# Shaping a minibinder against a Streptomyces methyltransferase

How does a small helical protein grip a surface that offers few polar side chains? This site on a class I SAM-dependent methyltransferase from Streptomyces is mostly hydrophobic and spreads across helix, strands and loops. A binder has to match that uneven shape while accommodating the polar groups along its edges.

Target sequence: MPNTTSPLHLDPGPAPPSEEAVVGTLLRQLVLAIGPLNVLQVGCPDPSAVVALASALSENRQGRLVCCEPETARARAAAAAIEEARLGRYAEVRVGSPERVLPGVSSPVDLLLLGGEPESYLPLVTLLEPRMLPGAVIVAEGVRRFAKQCGQFLAHLRLPGSGYVSMPLPFGAGLELAVCAR

Starting minibinder, 72 residues: MSDAILQAYLASVDDYLSKIISLSGEDEEAKRRVREEVEKKLRELRDDEEGYAKEVAKILLMLLRELIRKMQ

Structure prediction before any mutation:
């Protein structure tokens, strides 16, 4: 978080960690605790966040992160940061949609991180459901800020009998954390 | 971490504990004790961002795994 904040005006000096910093740290801790083998991230965050996730996989000594990013410049920046940190064994960034990226991602997907366009969340979960086993984790960002766009997605995860157990979290722009329960 | 954020998180924890209790038959005092212990631990960590996030993650995973187990 602290490396590429874009303040447009006055900065009042050192401040306590932001809610966005908590999101990055939380995602890193989830990776450490879950020990996933196959992580798919849709909508690449800033390069330091991708490196933090890759670093967690390296600390676990297992697993691989594939980031889908449609914006070439953002994809290149994240990929360069991964290479600079020498974490290429644990992470890669691909330009494109999940449909173009999925042939190169191993099954099952253990951890799905949704940070791109909120309208895509439900189609992506529907596409990926055959590749997620019980215990797979989904984390979606921005669900409070973009509540209108997330409505059908959240209804899908929260519906009794849906096959998910889901929990809203108050961090950042709102997170939803769900587990495939079948 | 702001107190408002902590309280919102604790409300989510409370909802999950209630679901677990409804499936297991445990009483509300067990839920209250767990909620109070979680709150105490997170307040102790409020100035330790990584420790706070680690504890939040552990609690969430524990609750979700337990809920899934009770649903089966």
């Amino acid at each position: 978080m602290p490396n590429t904040t874009s303040p447009l005006h006055l900065d009042p000096g050192p401040a306590p960690p932001s809610e966005e910093a908590v999101v990055g740290t939380l995602l890193r801790q989830l990776v450490l605790a879950i020990g996933p083998l196959n992580v798919l991230q849709v909508g690449c965050p800033d390069p330091s966040a991708v490196v933090a996730l890759a670093s967690a996989l390296s600390e676990n000594r297992q697993g691989r992160l594939v980031c889908c990013e449609p914006e070439t410049a953002r994809a290149r920046a994240a990929a360069a940061a991964i290479e600079e940190a020498r974490l290429g064994r644990y992470a890669e960034v691909r330009v494109g949609s999940p449909e173009r990226v999925l042939p190169g991602v191993s099954s099952p997907v253990d951890l799905l991180l949704l940070g791109g366009e909120p309208e895509s969340y439900l189609p992506l979960v529907t596409l990926l459901e055959p590749r997620m086993l019980p215990g797979a984790v989904i984390v979606a960002e921005g669900v409070r800020r973009f509540a209108k766009q997330c409505g059908q997605f959240l209804a899908h995860l929260r519906l009794p009998g849906s096959g998910y157990v889901s929990m809203p979290l108050p961090f950042g722009a709102g997170l939803e954390l769900a587990v495939c329960a079948r | 971490m702001s107190d408002a954020i902590l309280q919102a998180y604790l409300a989510s924890v409370d909802d999950y504990l209630s679901k677990i209790i409804s499936l297991s038959g445990e009483d509300e005092e067990a839920k209250r004790r767990v909620r109070e212990e979680v709150e105490k631990k997170l307040r102790e960590l409020r100035d330790d961002e990584e420790g706070y996030a680690k504890e939040v993650a552990k609690i969430l995973l524990m609750l979700l795994r337990e809920l899934i187990r009770k649903m089966q």

All structures and outcomes here are computed rather than measured, and real binding may differ. The binder meets the target mainly through helices 1 and 3. Each round applies one or more swaps to the running best, initially the starting design.

## Round 1: I68→R

The predicted binding outcome for I68→R is a loss. Near the end of binder helix 3, isoleucine rests against target V179 and A181. Arginine gives these up to hydrogen-bond with the backbone of target G135, while binder Y16 and E50 lose hydrogen bonds. The new polar link apparently cannot repay those losses, so isoleucine stays.

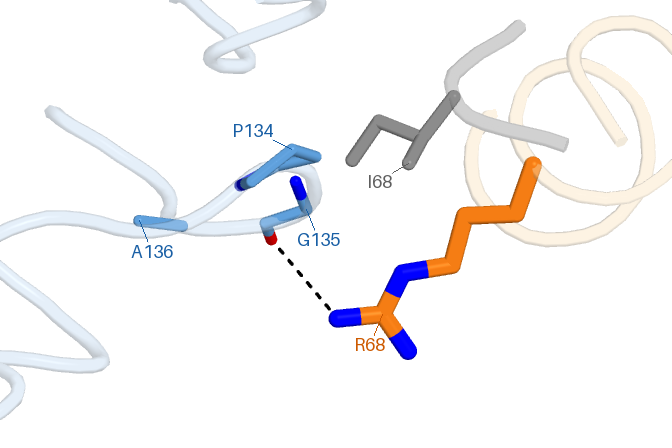
I68→R near target P134, G135 and A136 (blue), with the old side chain gray, the new one orange and the old binder laid onto the new pose. Throughout, dashed lines are the polar contacts of just the one model drawn; a bond that most other predictions lack is treated as absent in the text.

## Round 2: A53→L

The modelled effect of A53→L is strongly favorable for binding. Alanine in helix 3 reaches target T25 and L26; leucine keeps both and adds target V22 and F171. It probably fills a hydrophobic gap between the target's helix and loop, outweighing hydrogen bonds lost by binder Y16 and E49. The swap carries forward.

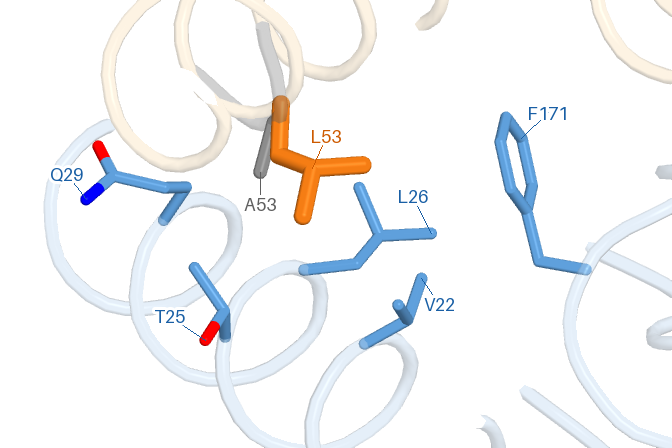
A53→L among target V22, T25, L26, Q29 and F171.

## Round 3: A57→F

After A57→F, predicted binding deteriorates sharply. Alanine in helix 3 sits against target Q29 and L30, whereas phenylalanine meets target T25 and L26 in a shifted pose. Binder I5 and Y9 both lose target F171. The ring seems too large for the original arrangement, and alanine stays.

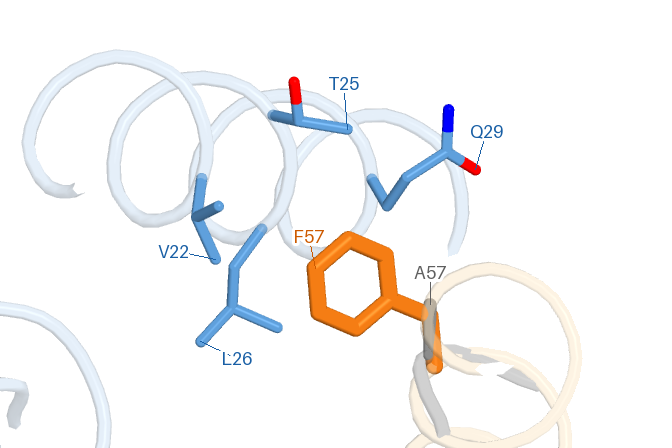
A57→F near target V22, T25, L26 and Q29, with the old binder laid onto the new pose.

## Round 4: I68→F

I68→F gives a binder predicted to be on par with the running best. Phenylalanine keeps target A181 and exchanges target V179 for P134. This looks like an even trade of nonpolar surface, and the swap is not kept.

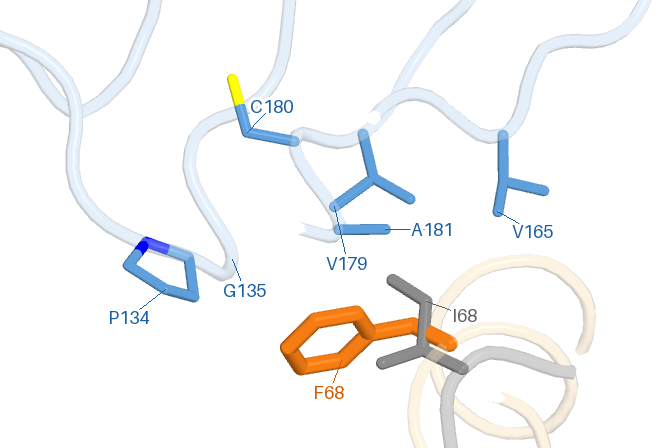
I68→F beside target P134, V179 and A181.

## Round 5: L61→Y

The binder with L61→Y is a stronger predicted hit than the running best. Tyrosine in helix 3 retains target A33 and I34 but leaves target L30, which binder L60 picks up. Binder L64 gains target V137, and binder K19 gains target V165 as binder M71 loses it. The benefit may come from this wider resettling. Y61 carries forward with L53.

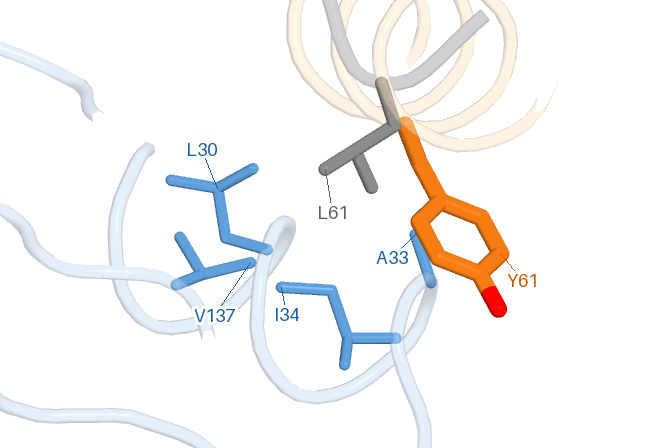
L61→Y beside target L30, A33, I34 and V137.

## Round 6: A4→E

With A4→E, the design is expected to rank alongside the running best. Neither residue at this helix 1 position makes a lasting target contact, so the added charge presumably has little to act on. Alanine stays.

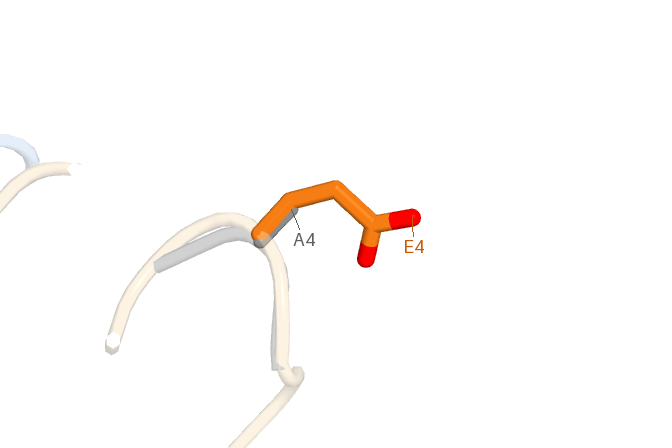
A4→E, with no target residue close enough to draw.

## Round 7: V56→I

The computed outcome for V56→I is a large loss in binding. Valine in helix 3 touches target L26 and F171; isoleucine keeps only the latter. Binder M1 and L53 also lose target F171. Even one extra carbon may disturb the close fit around that ring, so valine stays.

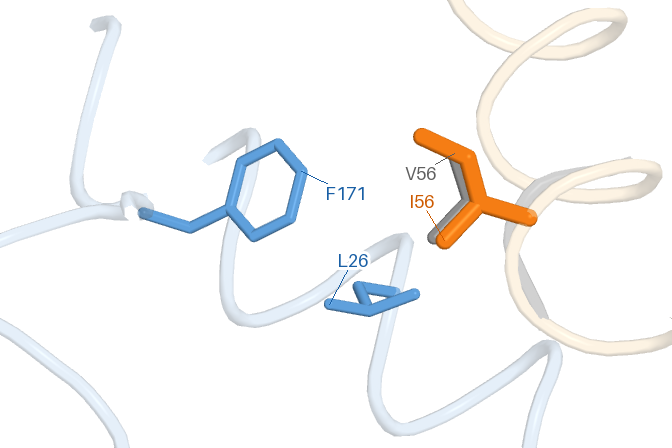
V56→I beside target L26 and F171.

## Round 8: I5→L + I68→N

The predicted effect of I5→L + I68→N is unfavorable for binding. In helix 1, leucine keeps target F171 and adds P170. Asparagine hydrogen-bonds to the backbone of target G135 but loses target V179 and A181. The resemblance to round 1 casts suspicion on binder position 68, although this pairing cannot separate the effects. Neither swap is kept.

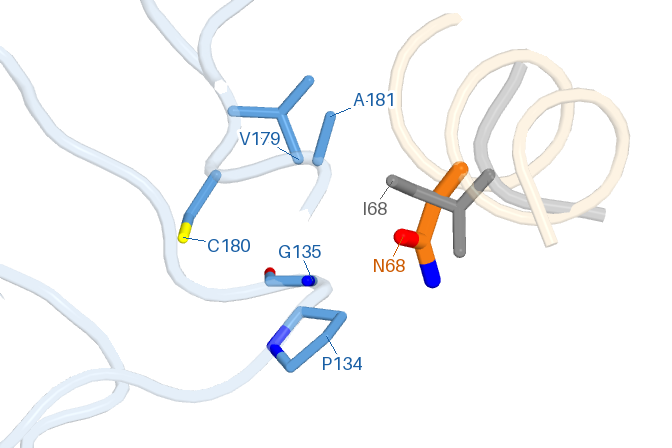
I68→N near target G135, V179 and A181.

## Round 9: S12→I + M71→H

After S12→I + M71→H, modelled binding deteriorates greatly. Serine in helix 1 hydrogen-bonds to the backbone of target P168. Isoleucine has no hydroxyl for that bond and lies against target M167, L169 and P170. At the end of helix 3, histidine only grazes target A181, where methionine made firmer contact. Either swap could be responsible, and both are dropped.

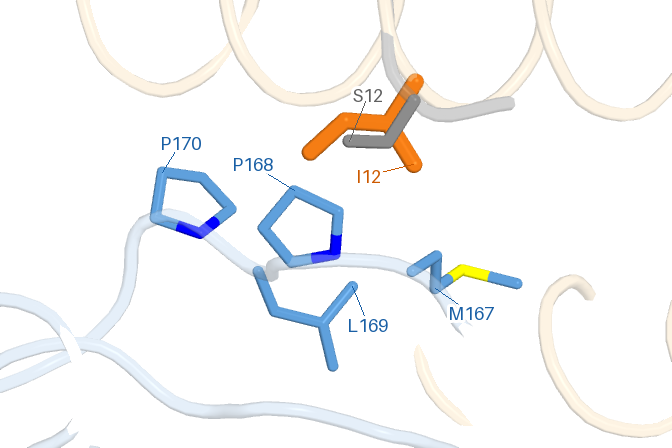
S12→I beside target M167, P168, L169 and P170.

## Round 10: L6→I

L6→I is predicted to make a far poorer binder than the running best. Neither side chain at this helix 1 position steadily touches the target, yet binder M1, K19 and L64 lose target F171, V165 and V137, respectively. Direct contacts do not explain this. Isoleucine branches closer to the backbone and might alter the binder's own packing. Leucine stays.

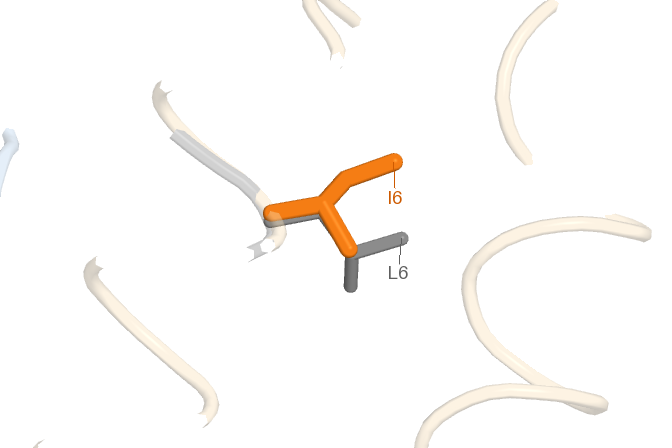
L6→I, with no target residue near enough to show.

## Round 11: I5→K

The binder with I5→K is a weaker predicted hit. Isoleucine lies against the ring of target F171, while lysine merely brushes target P170. A flexible, charged side chain is probably a poor cover for this nonpolar loop, and the swap is dropped.

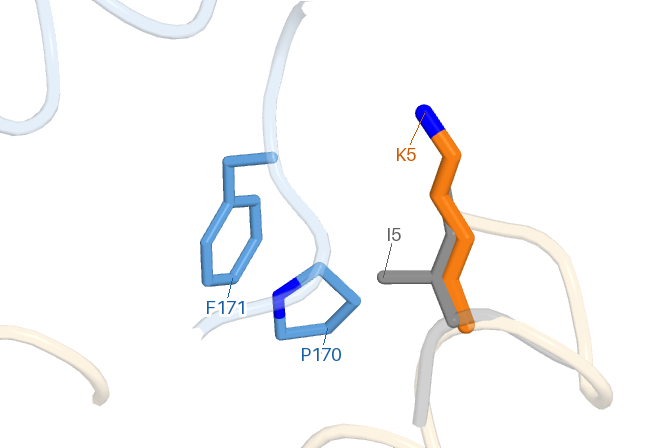
I5→K near target P170 and F171.

## Round 12: L53→Q

With L53→Q, the design is expected to rank far below the running best. Glutamine keeps target T25 and L26 but loses V22 and F171, leaving the same partners that alanine had. Since glutamine has ample length, nonpolar bulk and shape seem to be what matters here. Leucine stays.

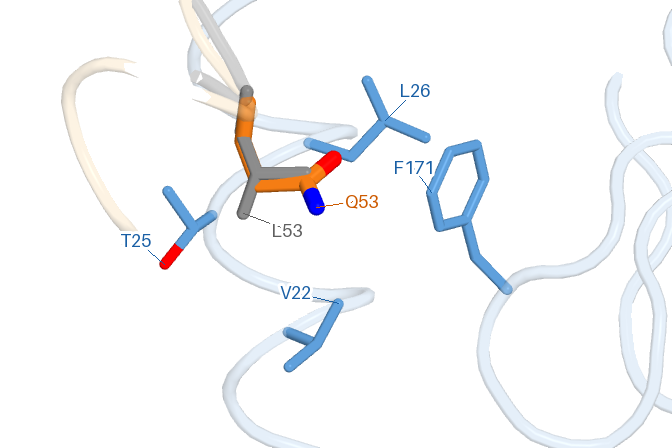
L53→Q among target V22, T25, L26 and F171.

## Round 13: S12→N

Against the running best, S12→N is a predicted loss. Asparagine preserves the hydrogen bond to target P168, but binder Y9, K19 and L60 lose target L169, V165 and L30, respectively. The same contacts disappear in round 9, suggesting that a larger residue here unsettles the surrounding fit. Serine stays.

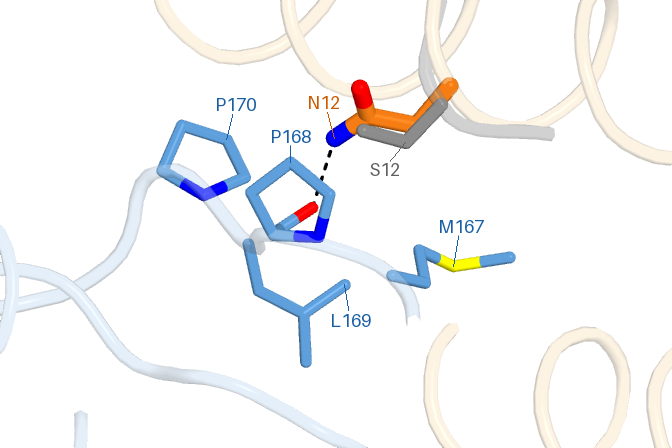
S12→N beside target M167, P168, L169 and P170.

## Round 14: K19→L

The computed effect of K19→L is neutral for binding. Both side chains reach target V165 from helix 1. The hydrocarbon stem of lysine may already supply what leucine offers, and the running best is unchanged.

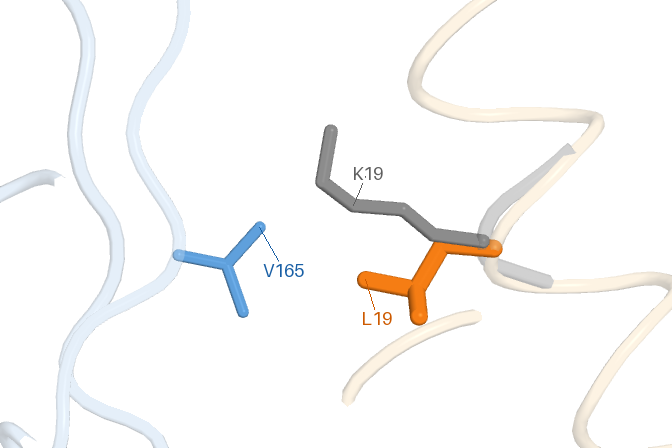
K19→L next to target V165.

## Round 15: Y16→V + L60→S

After Y16→V + L60→S, predicted binding improves. Both smaller residues keep target M167. Valine in helix 1 gives up target V165, and serine in helix 3 gives up target L30, L169 and L177.

Elsewhere, binder Y52 gains target F171, binder E50 hydrogen-bonds to target Q29, and binder S12 settles against target P168, although binder Y9, K19 and V56 lose contacts. Less bulk around target M167 may let the helices seat differently, but neither swap can be credited alone. Both carry forward.

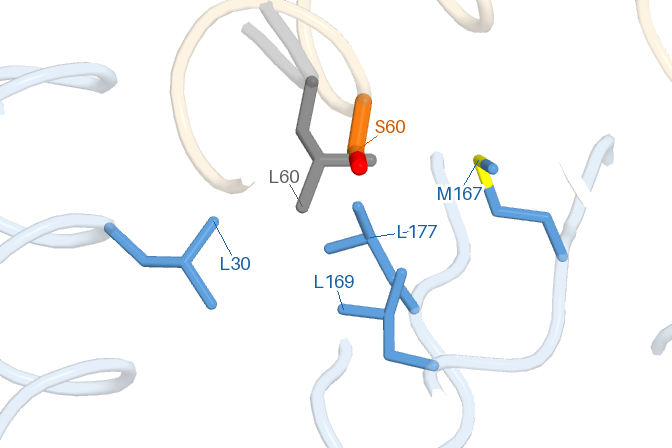
L60→S among target L30, M167, L169 and L177.

## Round 16: S12→G + E50→D

S12→G + E50→D leaves predicted binding on par with the running best. Glycine loses the hydrogen bond to target P168, and the shorter aspartate in helix 3 loses the one to target Q29. Binder Y9 gains target M167, perhaps compensating. Neither bond appears essential in this setting, but the swaps are not kept.

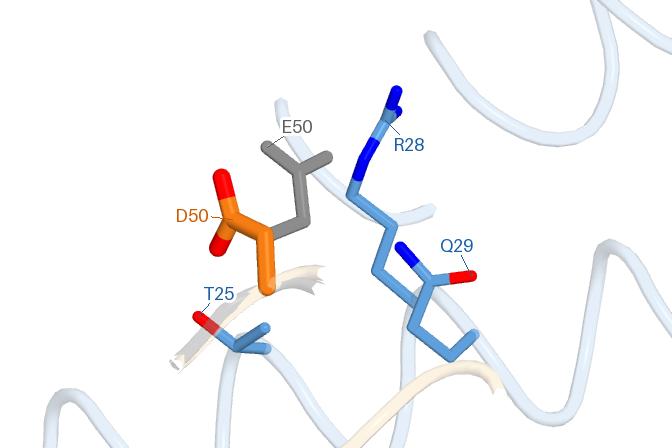
E50→D near target T25, R28 and Q29.

## Round 17: E49→Y + K58→Y

The binder with E49→Y + K58→Y is modelled as a comparable hit. In helix 3, E49 only skims target V22, whereas Y49 meets target P17 and T25. Binder position 58 hardly reaches target A33 with either residue. Binder M1 loses target V22 and binder E50 loses its hydrogen bond, possibly offsetting the added contacts. Both swaps are dropped.

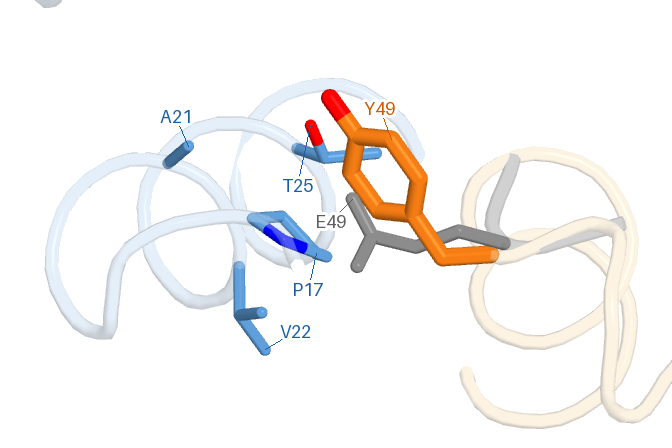
E49→Y near target P17, A21, V22 and T25.

## Round 18: I68→F

With I68→F, the design is expected to rank alongside the running best. Phenylalanine keeps target V179 and A181, leaves V165, and adds P134, G135 and C180. Binder Q72 also hydrogen-bonds to the backbone of target A181. As in round 4, the ring seems to fit without offering an advantage, so isoleucine stays.

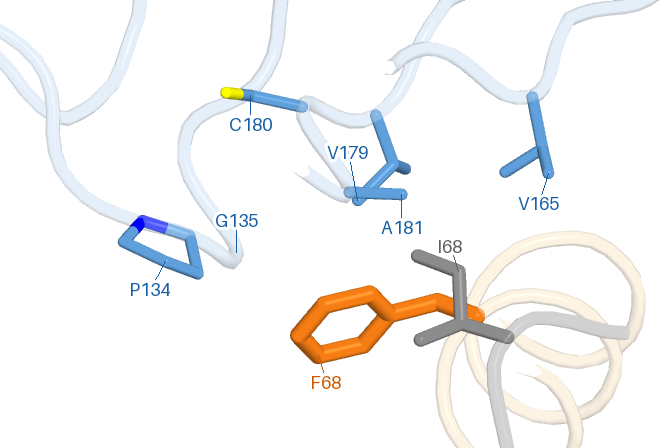
I68→F among target P134, G135, V165, V179, C180 and A181.

## The best design

The overall best comes from round 15. It carries Y16→V + A53→L + L60→S + L61→Y, has a confidently modelled interface, and is predicted to bind far better than the start.

Final sequence: MSDAILQAYLASVDDVLSKIISLSGEDEEAKRRVREEVEKKLRELRDDEEGYLKEVAKISYMLLRELIRKMQ

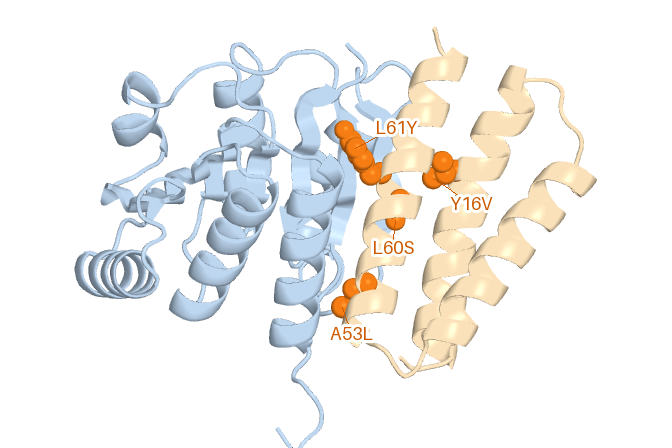
The final complex, with the target pale blue, the binder pale orange and the side chains that differ from the start as orange spheres.

## What this target wants

The predictions favor closely fitted nonpolar side chains around target F171. Binder L53 bridges that ring and target V22, T25 and L26, supported by binder I5 and V56. Further along helix 3, they favor a small residue at 57 and tyrosine at 61, against target A33 and I34. Binder L64 covers the target's strands, and binder position 68 suits isoleucine or phenylalanine near target A181.

Around target M167 and P168, the predictions favor modest size: serine at binder position 12, with glycine tolerated in the pairing tried, and V16 together with S60. The swaps tried at binder positions 4, 19, 49 and 58 make little difference.

The predictions argue against lysine at binder position 5, polar replacements at 53 or 68, and added bulk at 12 or 57. Even conservative swaps such as V56→I and L6→I can carry a large predicted cost, so each swap is best judged by its effect on the whole interface.